# Fitting a helical minibinder to a YwqK family antitoxin

The starting design was a 79-residue minibinder with two main helices, and it had no reliably predicted position on its target, a YwqK family antitoxin from Pseudomonadota.

Target sequence: METRVIEEFYSNKQIKQRSHMKGSKLDGICEFYDMDGNLEQRVNFKEGNLDGFLETYIKGELSSKRSFKEGYLDGPTELFDETGTLSATINFERDLRHGVSRFWNKGQCVREANYKDGLLEGLTEDFTADGILIQRATYLRGQLDGVIFRFWLNGNVMEETDYSKGEIVGESRLYDERGKRISDKKEKNMVGTLTKVFRGE

Starting design: MAEFRRLLDLIRFLLKVIDFVTERQEFSPPDFQAKFIEKLKKFLRGMSPKTRKGFKKEREKLREFFEEFGEEWEEERER

Folding the sequences together gives this model.
């Protein structure tokens, strides 16, 4: 029932760590500091289990904030870049990604993905650094399943590819920037080259 | 008192490892990551400043676990 606070200090008298305990178990907040007095980590425990937030700091700036419930990663995880800007939100249920995850680069959303029981499930969309949709994919139990769309920067469809259980089904359908289906071999080669660049092949 | 400080130092390290692993989820299968995190949480829950020998034994087990994890991680990345 009674909470004890345990503190330890560096030789320079700056606080090193502070914890809260009930009996022999961590219960409450634990804080860890560097020698310059900057907070490095803050974490919540309940009856010896992670419960609440785990916050990690780099050079005094929040780097990550993870949610725990009854010892499990459960709820949102937020990640931040070196400028302190949100770079990812990832939802978990009992240690597995579940629900929507979003990723940013320098303040621009570059990916939105859906997860179920730790696996990609449903839509995943990718964007350029300017916020332009460039790819939409559908997943089922972690595998590509459905149509993958790749887009020209003007928003028109560049390529449609059917997948089933992670494998391509048939040939891709290619379109020019105006939305017209491409059947000429020379134009298909040019678009195919651009597609490989987007895929990182 | 010394045992509590050593325990807190180890907890501090384990929390950094959890942070690192969860940040790298794109490069590891979800089942592997969840299994690894569960093992780390088992170490955290089982930690108690009962005896000096007990604490040392748990640290040695943890080192062995991380050695095994490193090998499995590299294999998964190469797939």
């Amino acid at each position: 029932m009674e909470t004890r606070v345990i503190e330890e200090f560096y030789s320079n008298k700056q606080i090193k760590q502070r914890s809260h305990m009930k009996g022999s178990k961590l219960d409450g907040i634990c804080e860890f500091y560097d020698m310059d007095g900057n907070l490095e980590q803050r974490v919540n425990f309940k009856e010896g289990n992670l419960d609440g937030f785990l916050e990690t700091y780099i050079k005094g700036e929040l780097s990550s904030k993870r949610s725990f419930k009854e010892g499990y990663l459960d709820g949102p995880t937020e990640l931040f870049d070196e400028t302190g800007t949100l770079s990812a939100t990832i939802n978990f249920e009992r240690d597995l990604r579940h629900g929507v995850s979003r990723f940013w680069n320098k303040g621009q959303c570059v990916r939105e993905a859906n997860y179920k029981d730790g696996l990609l499930e449903g839509l995943t969309e990718d964007f350029t650094a300017d916020g332009i949709l460039i790819q939409r994919a559908t997943y089922l139990r972690g595998q590509l399943d459905g149509v993958i769309f790749r887009f020209w920067l003007n928003g028109n469809v560049m390529e449609e590819t059917d997948y089933s259980k992670g494998e391509i089904v048939g040939e891709s359908r290619l379109y020019d920037e105006r939305g017209k289906r491409i059947s000429d071999k020379k134009e298909k080669n040019m678009v195919g080259t651009l597609t490989k660049v987007f895929r990182g092949e | 008192m010394a045992e509590f400080r050593r325990l807190l130092d180890l907890i501090r390290f384990l929390l950094k490892v959890i942070d690192f692993v969860t940040e790298r989820q794109e490069f590891s299968p979800p089942d592997f990551q969840a299994k690894f995190i569960e093992k780390l949480k088992k170490f955290l829950r089982g930690m108690s400043p009962k005896t000096r020998k007990g604490f040392k034994k748990e640290r040695e087990k943890l080192r062995e676990f991380f050695e095994e994890f490193g090998e499995e991680w590299e294999e998964e990345r190469e797939r």

All structures and binding outcomes here came from computer prediction, not measurement. Each trial mutated the working design, the best binder up to that point, and was compared with it.

## Trial 1: R12N and E23Q

With R12N and E23Q, the design ranked about the same. Both mutations replaced a charged side chain in the binder's first helix with a neutral amide. The binder still had no dependable placement, so there were no contacts to interpret, and the starting sequence stayed.

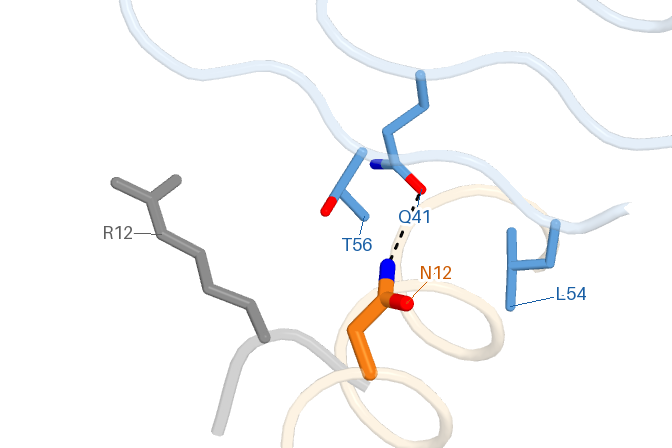
R12N near target Gln41, Leu54 and Thr56, with the old binder laid onto the new pose, the old side chain gray, the new one orange and target residues blue. The close-ups each come from a single predicted structure, whose polar contacts are dashed; the description keeps to bonds found in a majority of the models.

## Trial 2: R5F and I37L

R5F and I37L made predicted binding stronger, and the pair became the working design. The binder now settled into a definite position, with Phe5 in its first helix against target Glu8 and Leu37 in its second against target Asp95. Exchanging a flexible, charged arginine for an aromatic ring may have helped it seat, though the leucine could equally have been responsible.

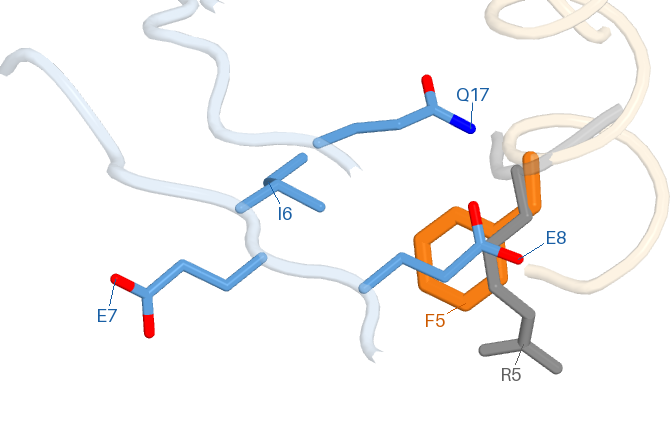
R5F with target Ile6, Glu7, Glu8 and Gln17.

## Trial 3: R12L and L44T

The modelled interface deteriorated sharply with R12L and L44T, which were discarded. Binder Arg12 had hydrogen-bonded to the target's Tyr10 and Tyr33 backbone, rested on its Phe32 and formed a salt bridge with its Glu40. Binder Leu44, in the second helix, had covered target Leu50.

The mutant could no longer be placed reliably. Leucine cannot supply arginine's polar bonds, and threonine offers less nonpolar surface than leucine, so either loss might explain it.

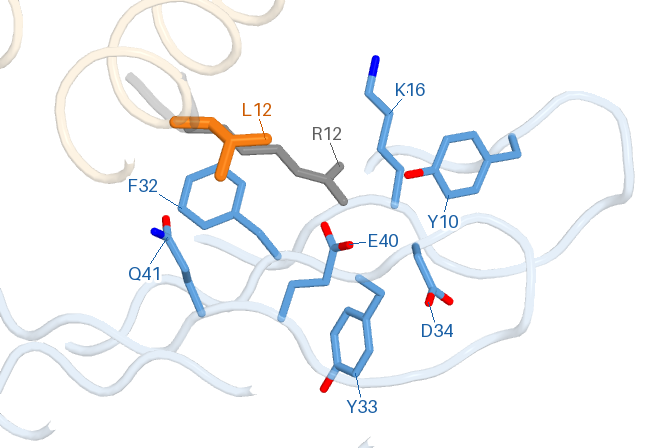
R12L with target Tyr10, Phe32, Tyr33 and Glu40.

## Trial 4: M1I and D19Q

M1I and D19Q left predicted binding essentially unchanged and were not kept. The binder's terminal Met1 had grazed target Ile6, while isoleucine found no lasting contact. In the first helix, Gln19 gave up the aspartate's hydrogen bond to target Thr56 and salt bridge to target Arg66, but lay against both and retained a backbone hydrogen bond with the arginine. The charge seemed dispensable.

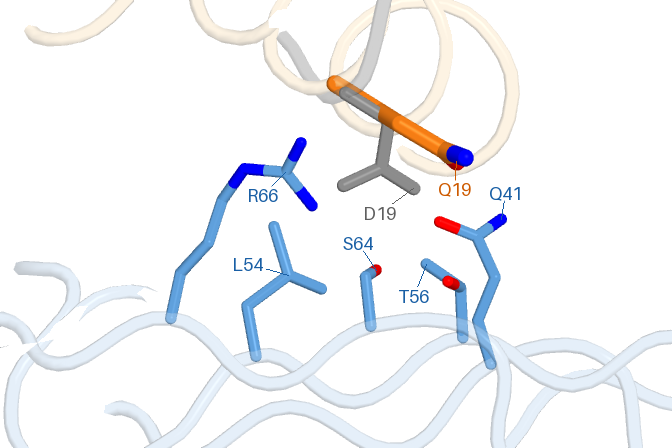
D19Q with target Thr56, Ser64 and Arg66.

## Trial 5: T22I and P49E

T22I with P49E ranked better and was carried forward. In the first helix, Thr22 had hydrogen-bonded to target Arg66 and touched target Leu73. Isoleucine lay against both, plausibly suiting the leucine and the arginine's hydrocarbon stem.

At the end of the second helix, Glu49 reached target Lys25, where proline had made no regular contact. Neighbouring binder Ser48 gained a backbone hydrogen bond with target Leu26, perhaps because removing proline eased the local geometry. Either mutation could account for the gain.

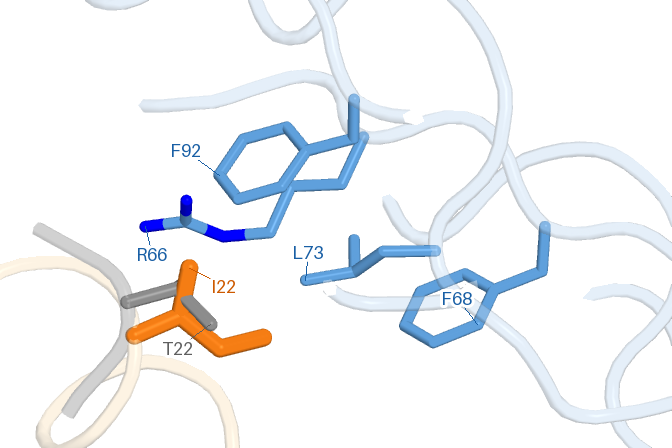
T22I with target Arg66, Phe68, Leu73 and Phe92.

## Trial 6: M1F and D19L

Predicted binding was weaker with M1F and D19L, so both were dropped. Binder Phe1 found no stable partner. Leu19 contacted target Leu54, Thr56 and Arg66, but lacked the aspartate's bonds to target Ser64 and Arg66, and binder Lys16 lost its salt bridge to target Glu40. Since glutamine had been tolerated, lost charge alone was an unlikely cause. A bulky nonpolar group may have suited this partly polar patch poorly.

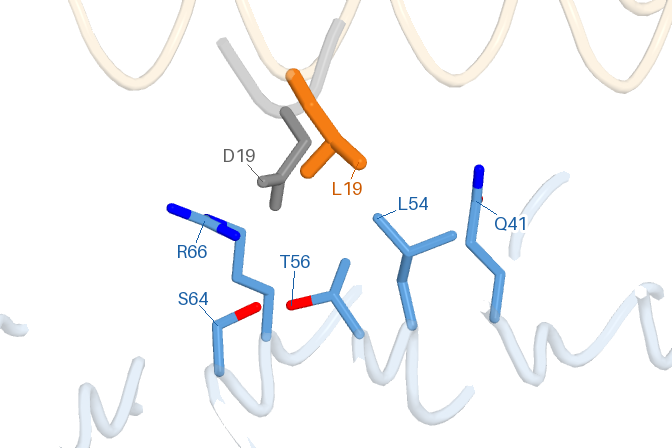
D19L with target Leu54, Thr56, Ser64 and Arg66.

## Trial 7: R12M and E49W

The design carrying R12M and E49W ranked far worse and was rejected. Binder Met12 touched target Phe32 and Phe45, but arginine's bonds to target Tyr10, Tyr33 and Glu40 were gone. Trp49 left target Lys25 for Ile6, Met21 and Ser24, while binder Ser48 lost its backbone bond to target Leu26. This again suggested that nonpolar contact could not replace Arg12's polar network, although the bulky tryptophan may also have hurt.

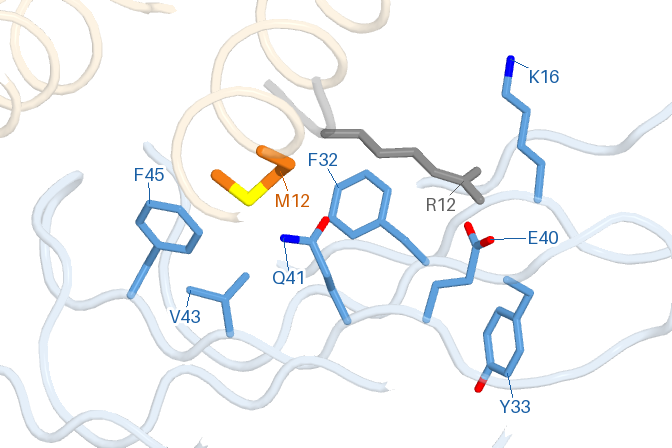
R12M with target Phe32, Tyr33, Glu40, Gln41 and Phe45.

## Trial 8: I22Q and L37K

I22Q and L37K weakened predicted binding greatly, and neither was kept. Binder Ile22 had rested against target Arg66 and Leu73, while Leu37 only brushed target Asp95. With polar side chains at both positions, the binder lost its defined placement, even though lysine might have paired with that aspartate. The region probably favored nonpolar side chains, but the two effects could not be separated.

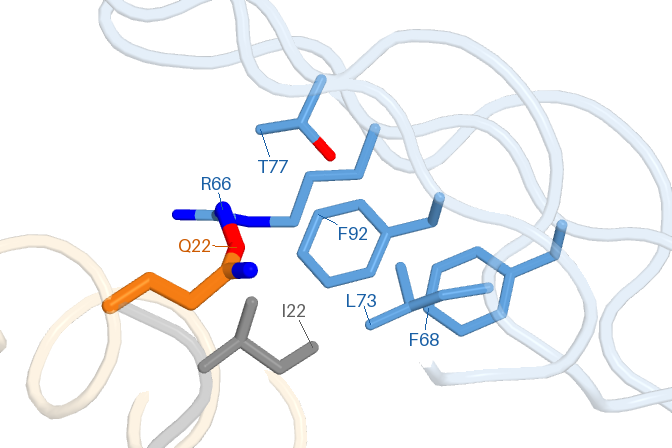
I22Q with target Arg66, Phe68, Leu73 and Phe92.

## Trial 9: K50N and T51P

K50N and T51P, in the loop after the second helix, made no appreciable difference to the ranking and were set aside. Binder Asn50 skimmed target Ser24 as lysine had. Proline, which has neither a backbone NH nor a hydroxyl, lost Thr51's hydrogen bonds to that serine but stayed against target Met21. Those bonds apparently contributed little.

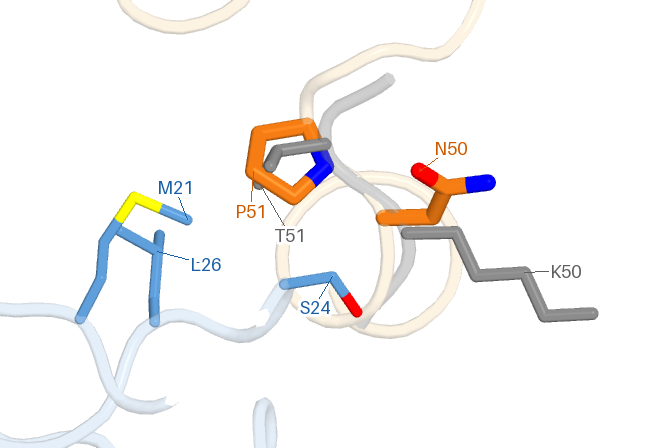
T51P and K50N with target Met21, Ser24 and Leu26.

## Trial 10: D19G and E49L

The modelled interface held about level with D19G and E49L, so the working design stood. Binder Gly19 lost the bonds to target Ser64 and Arg66. Leu49 exchanged contact with target Lys25 for Met21, Leu26 and a backbone bond with Ser24, while binder Ser48 let go of target Leu26. Gains may have offset losses, but neither acidic side chain looked essential.

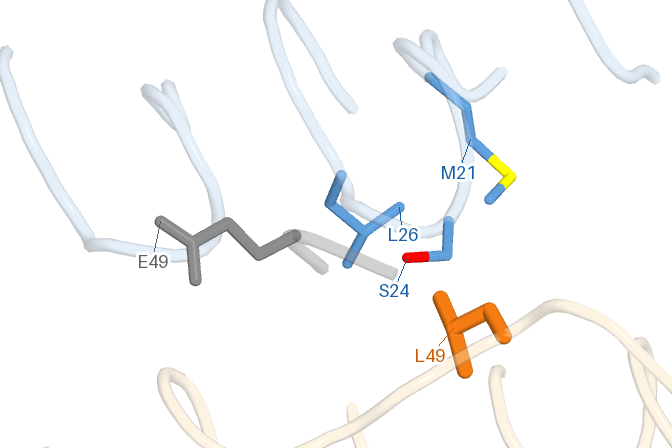
E49L near target Met21, Ser24 and Leu26, with the old binder laid onto the new pose.

## Trial 11: K41N and T51F

K41N together with T51F ranked worse and went no further. In the second helix, Asn41 preserved lysine's hydrogen bond to the target Gly71 backbone, but reduced the salt bridge with target Asp95 to a neutral hydrogen bond. Binder Phe51 lost threonine's contact with target Met21 and scarcely reached Ser24. As proline had been tolerated without the threonine's hydrogen bonds, the ring's poor fit or the missing lysine charge seemed likelier causes.

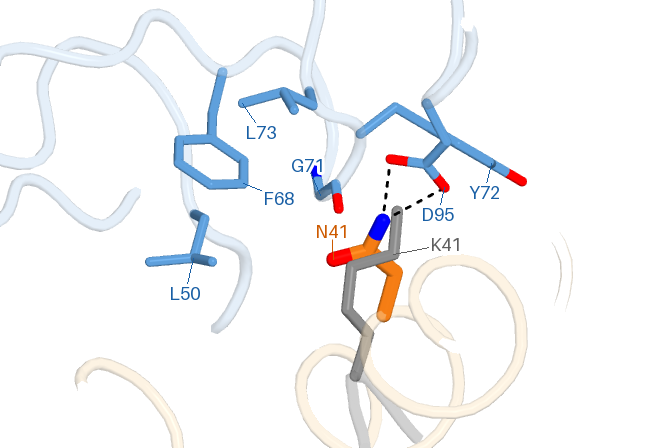
K41N with target Leu50, Gly71 and Asp95.

## Trial 12: E38R and S48A

The modelled interface improved with E38R and S48A, both in the second helix, and they joined the working design. Neither glutamate nor arginine at binder position 38 held a consistent contact. Ala48 lost serine's hydrogen bond to the target Gly48 backbone but kept the backbone bond with target Leu26 and the fit against Leu26, Phe45 and Gly48. No new contact explained the gain. Alanine's helix preference may have helped, as might a positive charge near target Asp95.

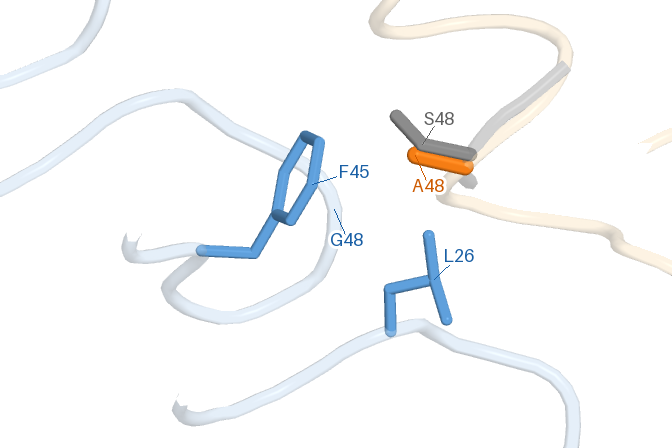
S48A with target Leu26, Phe45 and Gly48.

## Trial 13: S28L and F32V

S28L and F32V strengthened predicted binding and were retained. Both lay in the loop between the binder's helices, and neither position engaged the target consistently before or after. The contacts offered no explanation, though a change in the loop's preferred shape was possible.

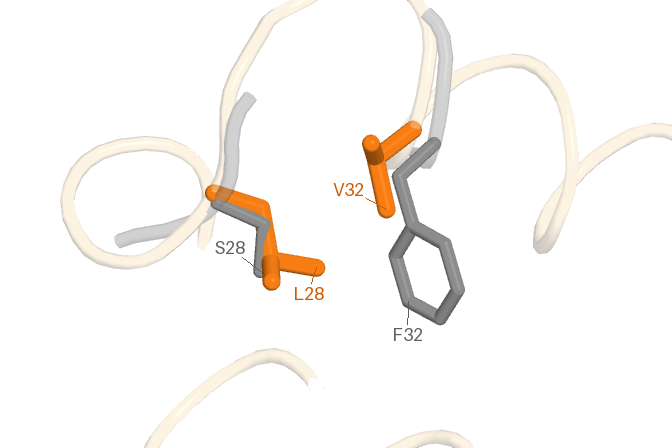
S28L and F32V, with no target residue close enough to be drawn.

## Trial 14: M1N and R24N

With M1N and R24N the design ranked better, and both were adopted. Binder Asn1 lost methionine's glancing contact with target Ile6, and position 24, in the first helix, remained without a regular partner. Binder Lys16 also lost its salt bridge to target Glu40. The contacts did not account for the gain, but suggested that this bridge was expendable.

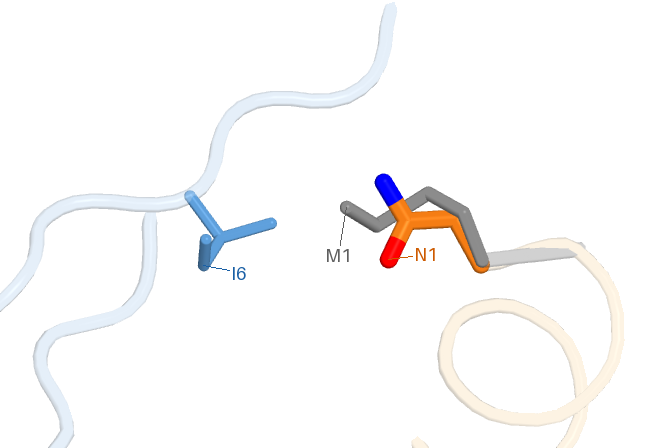
M1N with target Ile6.

## Trial 15: L8M and V21L

Predicted binding became much weaker with L8M and V21L, two first-helix mutations that were discarded. Binder Met8 kept leucine's contacts with target Gln17 and Leu26 and added Phe32, while position 21 stayed off the interface. However, binder Phe5 lost target Ile6, and binder Arg6 lost its salt bridge to target Glu8. Either conservative change may have shifted the helix, though these losses hardly explained so large a drop.

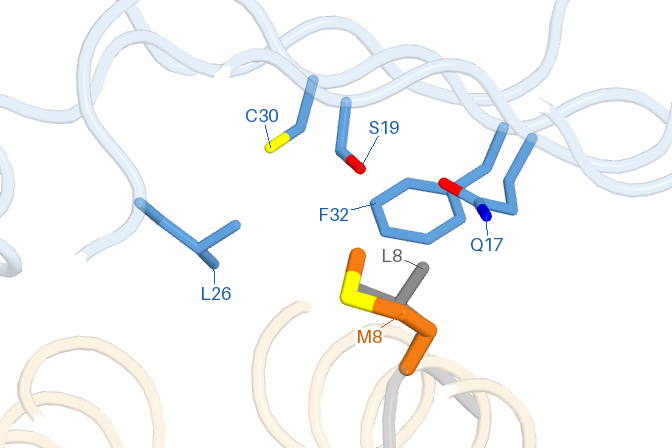
L8M with target Gln17, Leu26 and Phe32.

## Trial 16: E26D and L40V

E26D and L40V gave a similar ranking and were not taken up. At the end of the first helix, the shorter Asp26 preserved glutamate's contact and salt bridge with target Arg97, so either acid appeared adequate. Binder position 40, in the second helix, had no persistent target contact as leucine or valine.

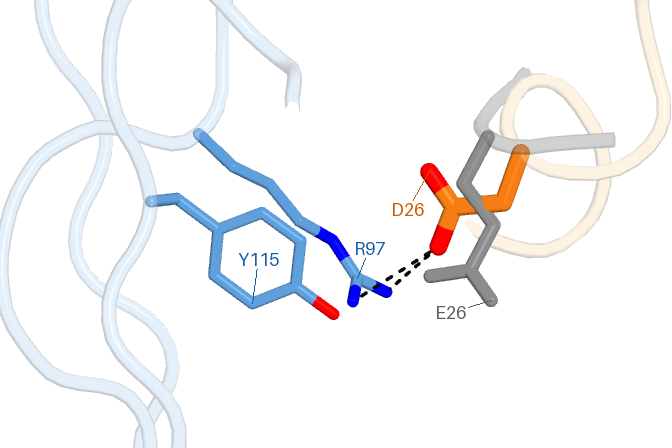
E26D with target Arg97 and Tyr115.

## Trial 17: R6K and K50S

After R6K and K50S, predicted binding was much as before, and the working design was retained. In the first helix, Arg6 had paired with target Glu8 while sitting close to the like-charged target Lys16. Lysine did neither, so lost attraction and relieved repulsion may have cancelled. Binder Ser50, like the lysine it replaced, only grazed target Ser24.

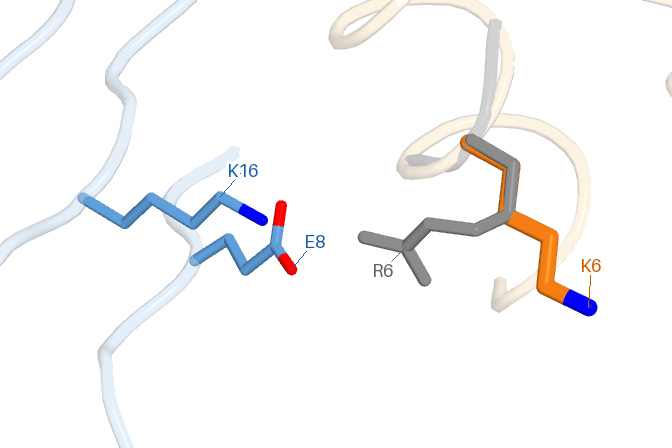
R6K with target Glu8 and Lys16.

## The final design

The best design came from trial 14 and carried M1N, R5F, T22I, R24N, S28L, F32V, I37L, E38R, S48A and P49E. It ranked far better than the start, with a confidently predicted interface.

Final design: NAEFFRLLDLIRFLLKVIDFVIENQEFLPPDVQAKFLRKLKKFLRGMAEKTRKGFKKEREKLREFFEEFGEEWEEERER

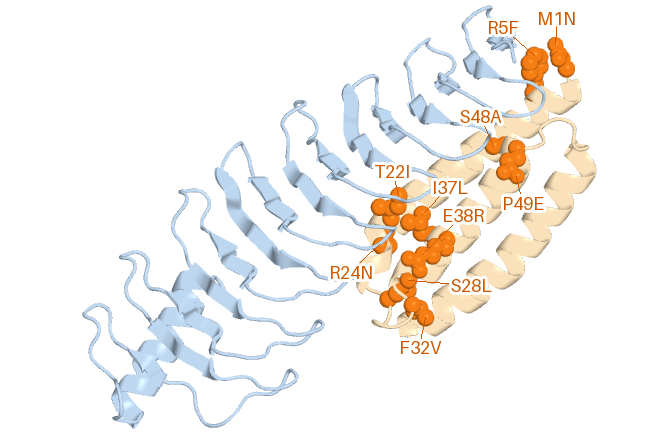
The whole final complex, with the target pale blue, the binder pale orange and side chains that differ from the start as orange spheres.

## What this target wants from a binder

The predictions favored a first helix lying across the target's strands and a second mainly meeting its loops. Because mutations came in pairs, individual preferences remained inferences.

Along the first helix, the final model placed nonpolar Phe4 and Phe5 against target Ile6, Leu8 against target Leu26, and Ile22 against target Leu73 and Phe92. Arginine was favored at binder position 12, bonding to target Tyr10, Tyr33 and Glu40. The binder's acidic residues 19 and 23 met target Arg66, and its Glu26 met target Arg97, although Asp19 was replaceable.

The second helix favored leucines at 37 and 44, against target Leu73 and Phe45 respectively, and a small residue at 48, with its backbone bonded to target Leu26. Positive side chains suited target Asp95, which in the final model formed salt bridges with both binder Lys41 and Arg38.

The predictions argued against nonpolar replacements for binder Arg12, polar ones at 22, 37 and 44, and large aromatics at 49 or 51. Even conservative changes at 8 and 21 were costly together, and new nonpolar contacts did not reliably bring stronger predicted binding.